Side-chain requirements of a minibinder against a Clostridium Cro/CI family regulator

A protein surface that mixes nonpolar and charged side chains poses a double problem: a binder must shield the former from water without leaving the latter buried and unpaired. The site considered here, on a Cro/CI family transcriptional regulator from Clostridium, presented such a mixture across its helices and adjoining loops. All structures and binding effects described below were predicted by computation, and none was measured in the laboratory.

Target sequence, possibly one domain of the protein: MLKNKRLKLNLSIEELSIKLNIKEDYLRKLEDYPNTCDPDINLIIKLSKALKLNPVKVFLFFVEHIKKQDK

Starting minibinder, 80 residues: SEEDAAESKDPELRPALAELRRKVRKMDVSELEIALRKVKNFLAFLKRIGASRSMILDTRAAVRETRKVLKRKKAAGENS

Each variant was made from the running best, initially the starting design, and compared with it. All mutations were in the binder, and residues of the target are identified as such.

For binding to the target, S8W was predicted to be harmful. Ser8 lay in a binder loop and only grazed target Asn54. The bulky indole may have been hard to accommodate there, but the variant could not be placed reliably on the target, so its contacts were unknown.

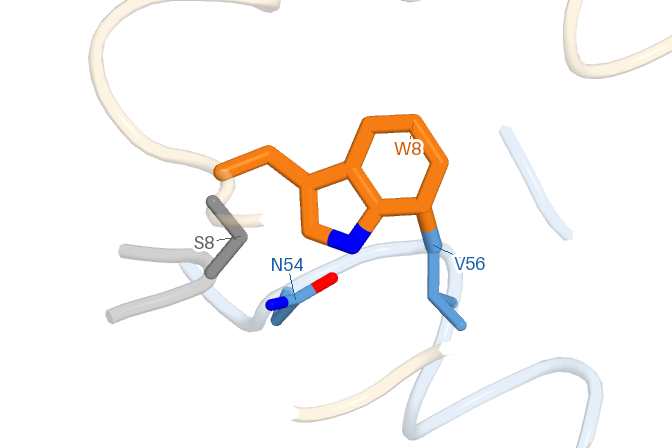
S8W near target Asn54 and Val56, with the old side chain in gray, the new one in orange and target residues in blue. Dashes in these pictures mark polar contacts in a single prediction; a bond that most other predictions lack is treated as absent in the text.

Per the model, M27R probably lowered affinity for the target. Met27, also in a loop, had made slight contact with target Val63 and Ile66. No dependable complex was obtained with arginine, whose charge may have been a poor match for these nonpolar neighbors.

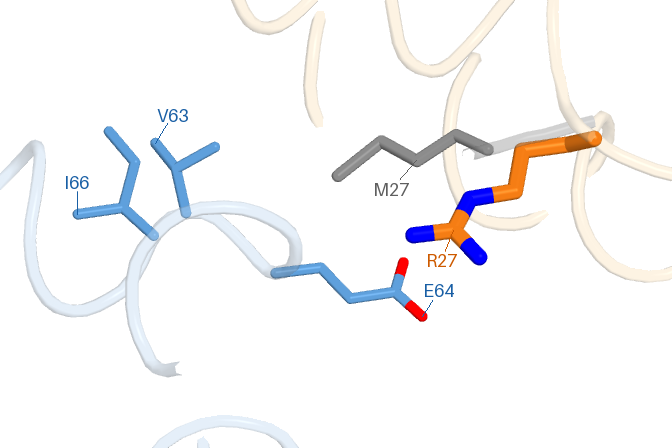
M27R with target Val63, Glu64 and Ile66.

In the modelled complex, S30G was an affinity-neutral change. Neither serine nor glycine at this helix 3 position made a lasting contact with the target, and the mutation was not kept.

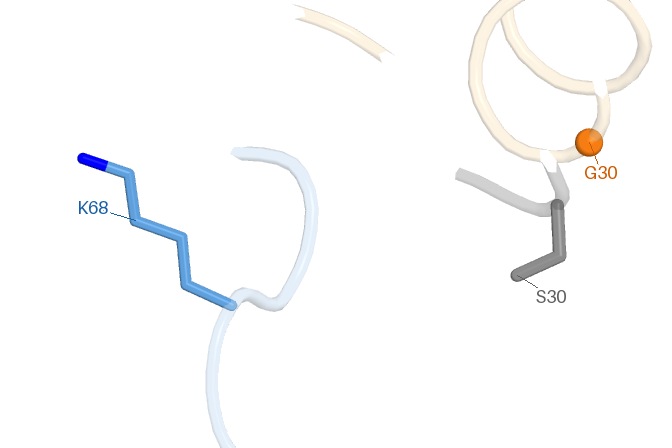
S30G with target Lys68.

Predicted binding under F42Y was impaired. Phe42, on helix 3, sat against a hydrophobic patch formed by target Ile41, Pro55, Val56 and Phe59. The tyrosine variant had no well-defined placement. Because tyrosine adds only a hydroxyl, a plausible cause was the cost of fitting a polar group into nonpolar surroundings.

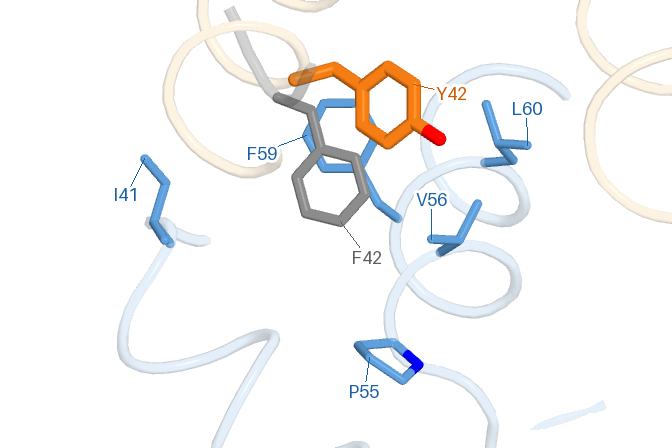
F42Y with target Ile41, Pro55, Val56, Phe59 and Leu60.

A16G was computed to be detrimental to binding. Ala16, on helix 2, lightly touched target Lys57 and Glu64, and the binding geometry with glycine was uncertain. Glycine removes a methyl group and makes the backbone more flexible, so it may have loosened the helix as well as the packing.

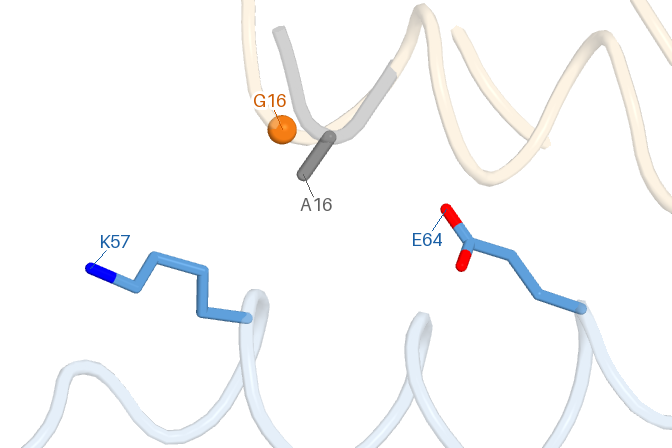
A16G, with the variant laid onto the earlier design's pose, beside target Lys57 and Glu64.

According to the model, F42M probably did not alter affinity. Methionine retained target Ile41, Pro55 and Phe59 as partners and exchanged target Val56 for Ile45. Elsewhere, binder Lys38, Leu46 and Asp58 gained contacts, while Leu13, Leu17 and Glu19 lost some packing. A long, flexible nonpolar chain could apparently stand in for the ring, but the running best kept Phe42.

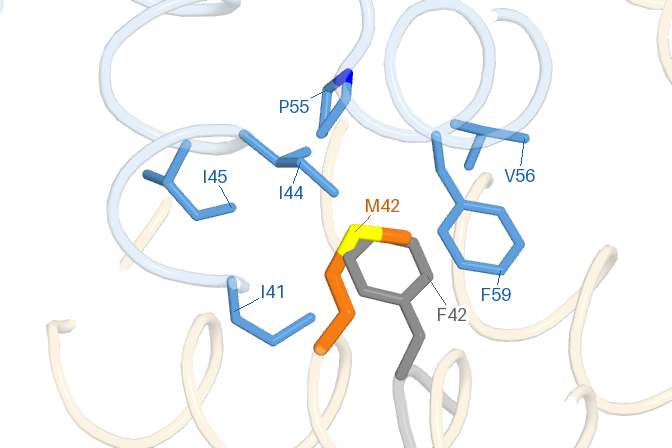
F42M with target Ile41, Ile44, Ile45, Pro55, Val56 and Phe59.

The K23Y variant was predicted to be affinity-reducing. Lys23, on helix 2, had rested against target Glu64, and the new complex was too uncertain to interpret. Removing a positive charge near that carboxylate may have been unfavorable, even though the two had not formed a salt bridge.

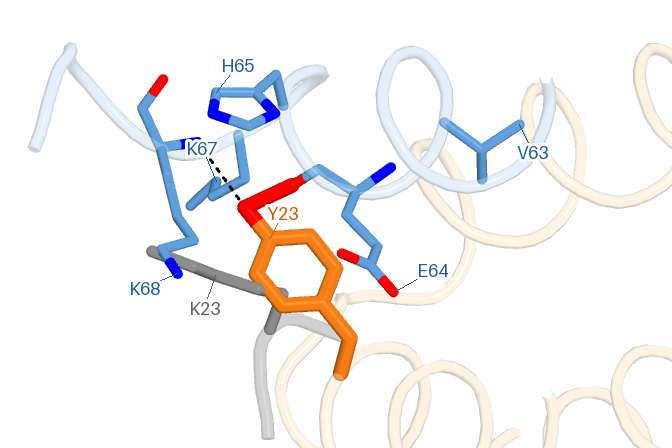
K23Y with target Val63, Glu64, His65, Lys67 and Lys68.

Modelled binding under F42V was weakened. No trustworthy arrangement emerged for this variant, but valine, being short and branched near the backbone, was probably unable to span the hydrophobic patch as phenylalanine and methionine had.

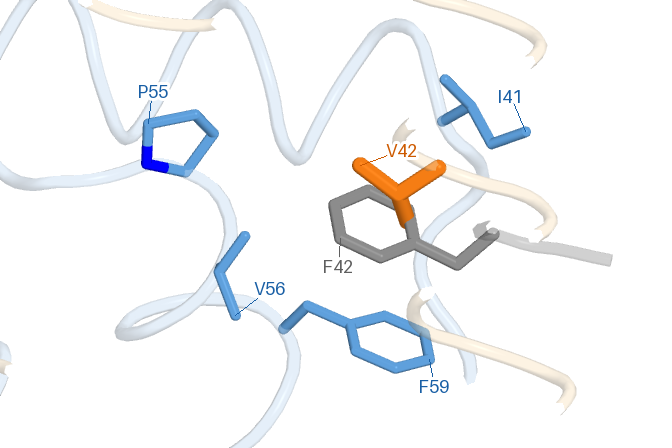
F42V with target Ile41, Pro55, Val56 and Phe59.

For binding to the target, E19R was predicted to be highly beneficial. Glu19, on helix 2, had lain against target Glu64, bringing two acidic side chains together. Arginine preserved the packing and added a salt bridge to the same residue, so a likely repulsion became an attraction. This variant became the running best.

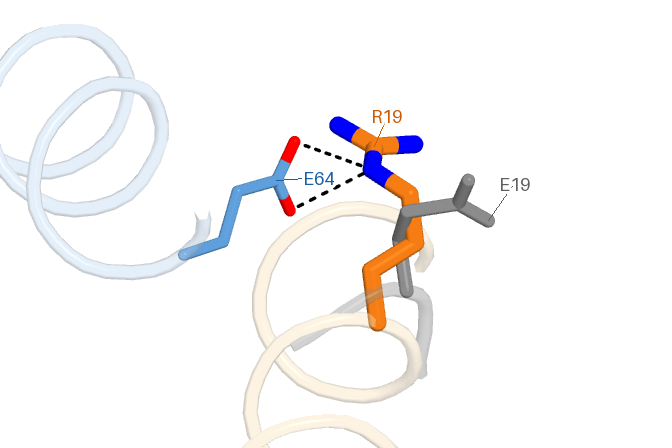
E19R with target Glu64.

Per the model, L46D probably lowered affinity sharply. Both leucine and aspartate at this helix 3 position only brushed target Val56, so the direct contact did not explain the result. Nearby, however, binder Val39 lost target Phe59, and binder Phe42 lost target Ile41 and Pro55. A carboxylate beside the hydrophobic cluster may have disturbed it more than new packing by binder Lys38 and Phe45 could offset.

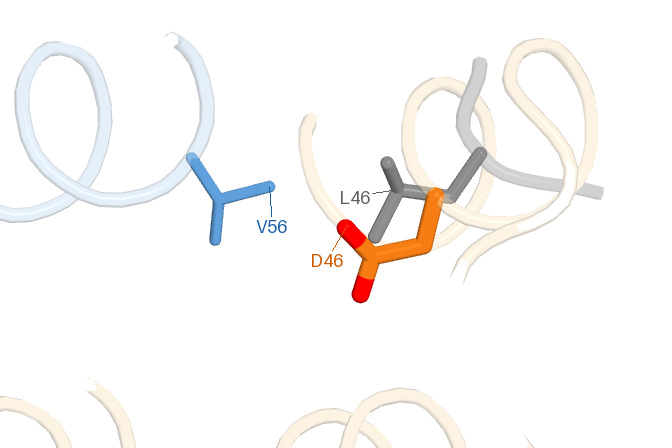
L46D, with the old binder laid onto the new pose, beside target Val56.

In the computed complex, K23Y/M55T was an affinity-reducing change. Tyr23 lay against target Glu64 as lysine had. On helix 4, Met55 had covered target Pro55 and Val56, whereas the shorter threonine reached only the valine. K23Y alone had been unfavorable in the starting design, so the share due to M55T could not be determined.

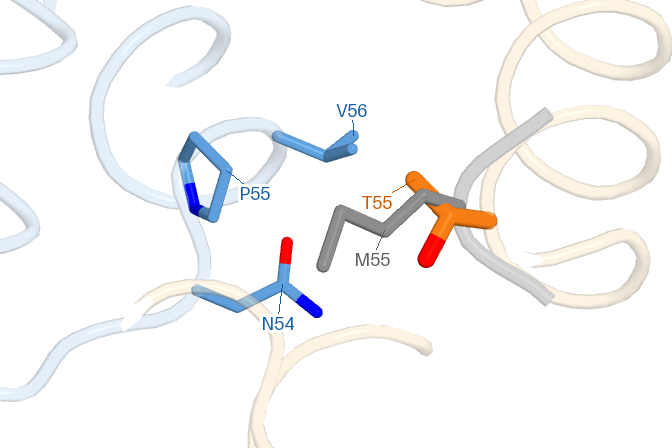
M55T with target Asn54, Pro55 and Val56.

Predicted binding under S30G, now in the presence of Arg19, was preserved. Position 30 again had no persistent partner on the target before or after mutation, and the running best was unchanged.

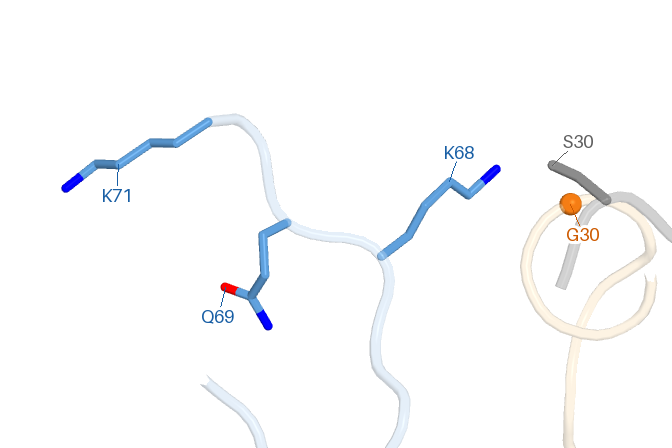
S30G with target Lys68, Gln69 and Lys71.

D28S/S30G was computed to be beneficial for binding. Loop residue Asp28 had made no stable target contact, while Ser28 just reached target Asp70. Gly30 remained unengaged, and binder Met27 gained packing against target Glu64. Since S30G alone had been neutral, the gain probably depended on D28S, by itself or together with the glycine. Removing a negative charge may have let the loop settle nearer these acidic target residues. Both mutations were carried forward.

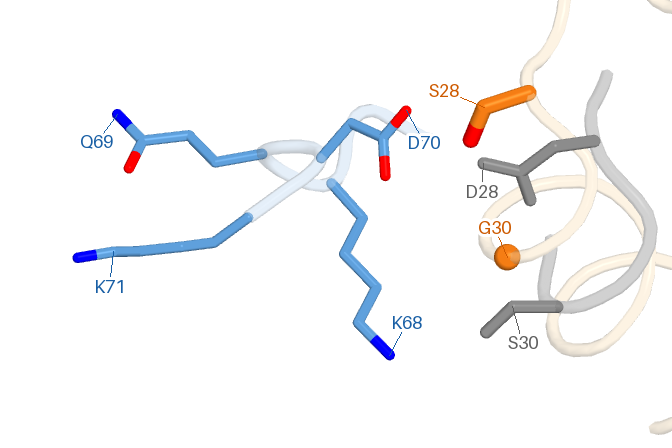
D28S and S30G with target Lys68, Gln69, Asp70 and Lys71.

The model indicated that L20G/I34F probably caused a large drop in affinity. In the running best, Leu20 on helix 2 contacted target Val63 and Glu64, and Ile34 on helix 3 contacted target Ile66 and Lys68. The variant found no reliable position on the target. Glycine could have left a cavity and phenylalanine could have crowded its neighbors, but the two effects were not separable.

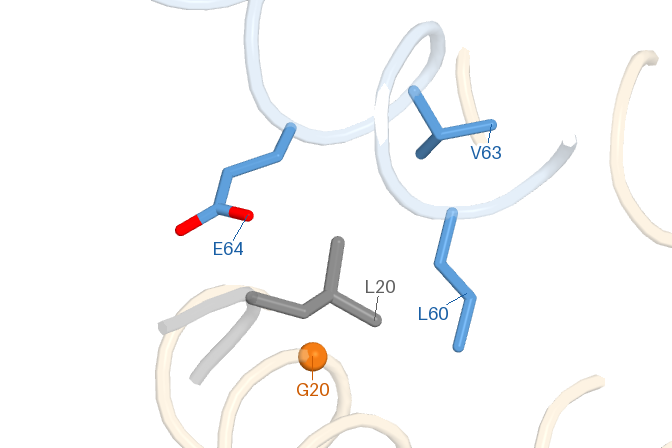
L20G with target Leu60, Val63 and Glu64.

For the binder in complex with the target, K38L was predicted to be strongly affinity-reducing. Lys38, on helix 3, had formed a salt bridge with target Asp38 while lying against target Phe59 and Ile66. The new contacts could not be established. Lysine offers both a hydrocarbon stem and a charged tip, and leucine presumably lacked the reach and charge to fill both roles.

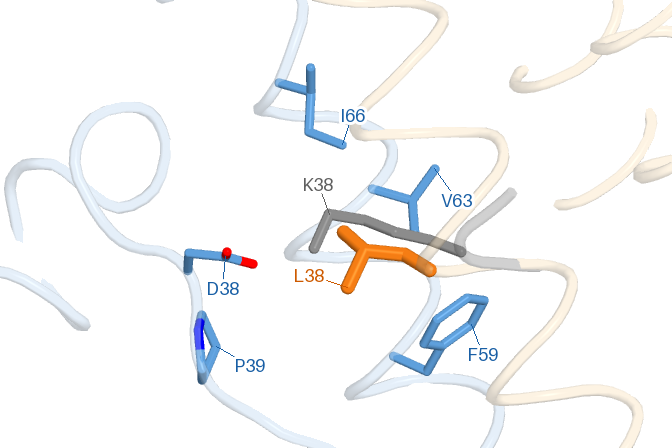
K38L with target Asp38, Pro39, Phe59, Val63 and Ile66.

Computed binding under D58T was greatly improved. Asp58, on helix 4, had scarcely met target Val56, whereas threonine packed against it. An uncharged side chain with a methyl group probably suited the valine better than a carboxylate did. Binder Glu12 also gave up its salt bridge to target Lys57 and gained packing and a backbone hydrogen bond with target Asn54, while binder Leu17 lost contact with target Leu60. D58T joined the running best.

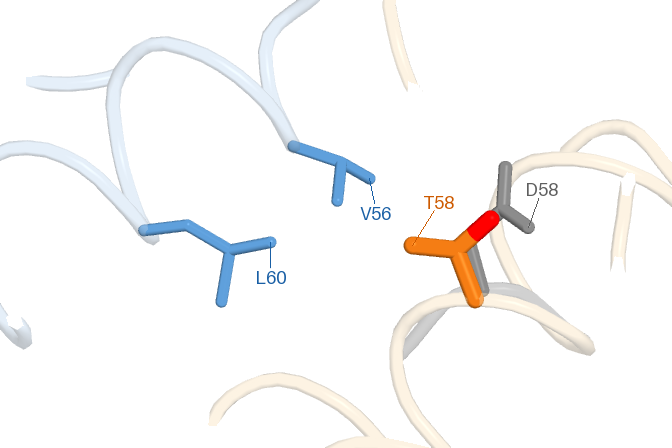
D58T with target Val56 and Leu60.

On this background, F42V was predicted to be very harmful to binding. Valine still touched target Ile41 and Phe59 but no longer reached target Pro55 or Val56, supporting the inference that it was too short. A new hydrogen bond from binder Asp10 to target Asn54 evidently did not compensate.

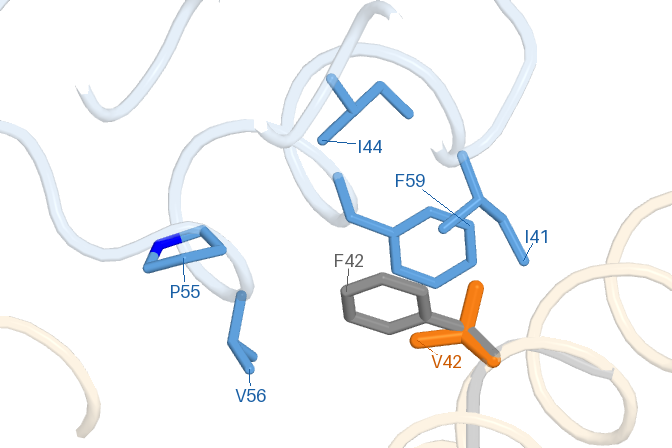
F42V with target Ile41, Ile44, Pro55, Val56 and Phe59.

Per the model, G30A/F45E probably reduced affinity. Ala30 packed against target Lys68, which glycine had only skimmed in the running best. Further along helix 3, Phe45 had covered target Ile41 and Ile45, but glutamate kept only the former, and binder Leu20 lost target Glu64. Placing a charge against the isoleucines seemed the likelier cause, although neither mutation was examined alone.

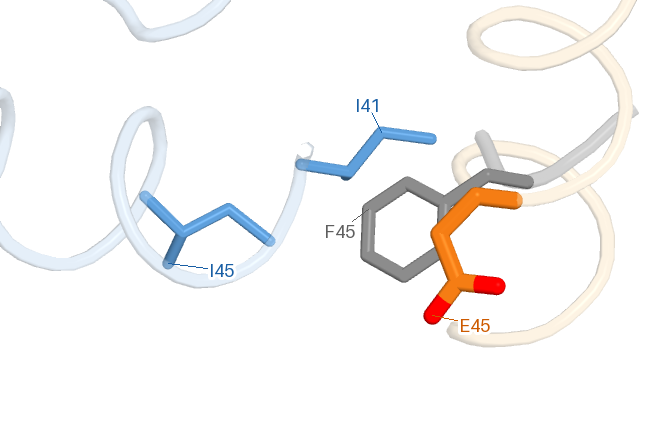
F45E with target Ile41 and Ile45.

In the modelled complex, E12T/V39F was a strongly affinity-reducing change. On helix 2, Thr12 lost the contacts that glutamate had made with target Asn54, but stayed against target Lys57 and formed a hydrogen bond to it. On helix 3, Phe39 retained valine's partners, target Phe59 and Val63, and added target Leu60. Target Val63 meanwhile lost binder Leu20 and gained binder Lys38. The lost backbone hydrogen bond, crowding by the larger ring, or both may have been responsible.

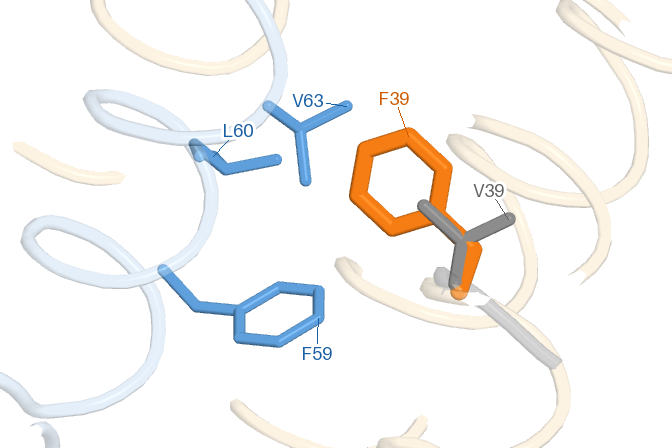
V39F with target Phe59, Leu60 and Val63.

The best design overall carried E19R/D28S/S30G/D58T. Its predicted binding was far better than that of the starting design, and its interface was modelled with confidence.

Final sequence: SEEDAAESKDPELRPALARLRRKVRKMSVGELEIALRKVKNFLAFLKRIGASRSMILTTRAAVRETRKVLKRKKAAGENS

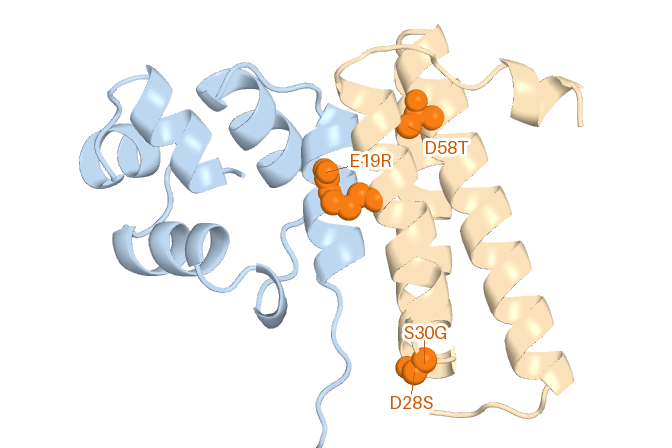
The whole final complex, with the target in pale blue, the binder in pale orange and the side chains that differ from the start as orange spheres.

Taken together, the predictions favored a binder that covered target Ile41, Ile45, Pro55, Val56, Phe59 and Val63 with well-fitted nonpolar side chains. Binder position 42 was central and needed length without polarity, as supplied by phenylalanine or methionine. Position 58 did better with threonine than with aspartate against target Val56. Binder Leu20, Ile34, Val39, Phe45 and Met55 extended the packing, and Glu12 bonded to the backbone of target Asn54, although these were changed only in paired mutations.

Around this core, the predictions favored complementary charge: binder Arg19 and Lys23 facing target Glu64, binder Lys38 facing target Asp38, and probably a neutral residue at binder position 28. Position 30 accepted serine or glycine. They disfavored acidic side chains beside the hydrophobic patch or target Glu64, tyrosine or valine at binder position 42, glycine in place of Ala16 in helix 2, and tryptophan at loop position 8 or arginine at loop position 27.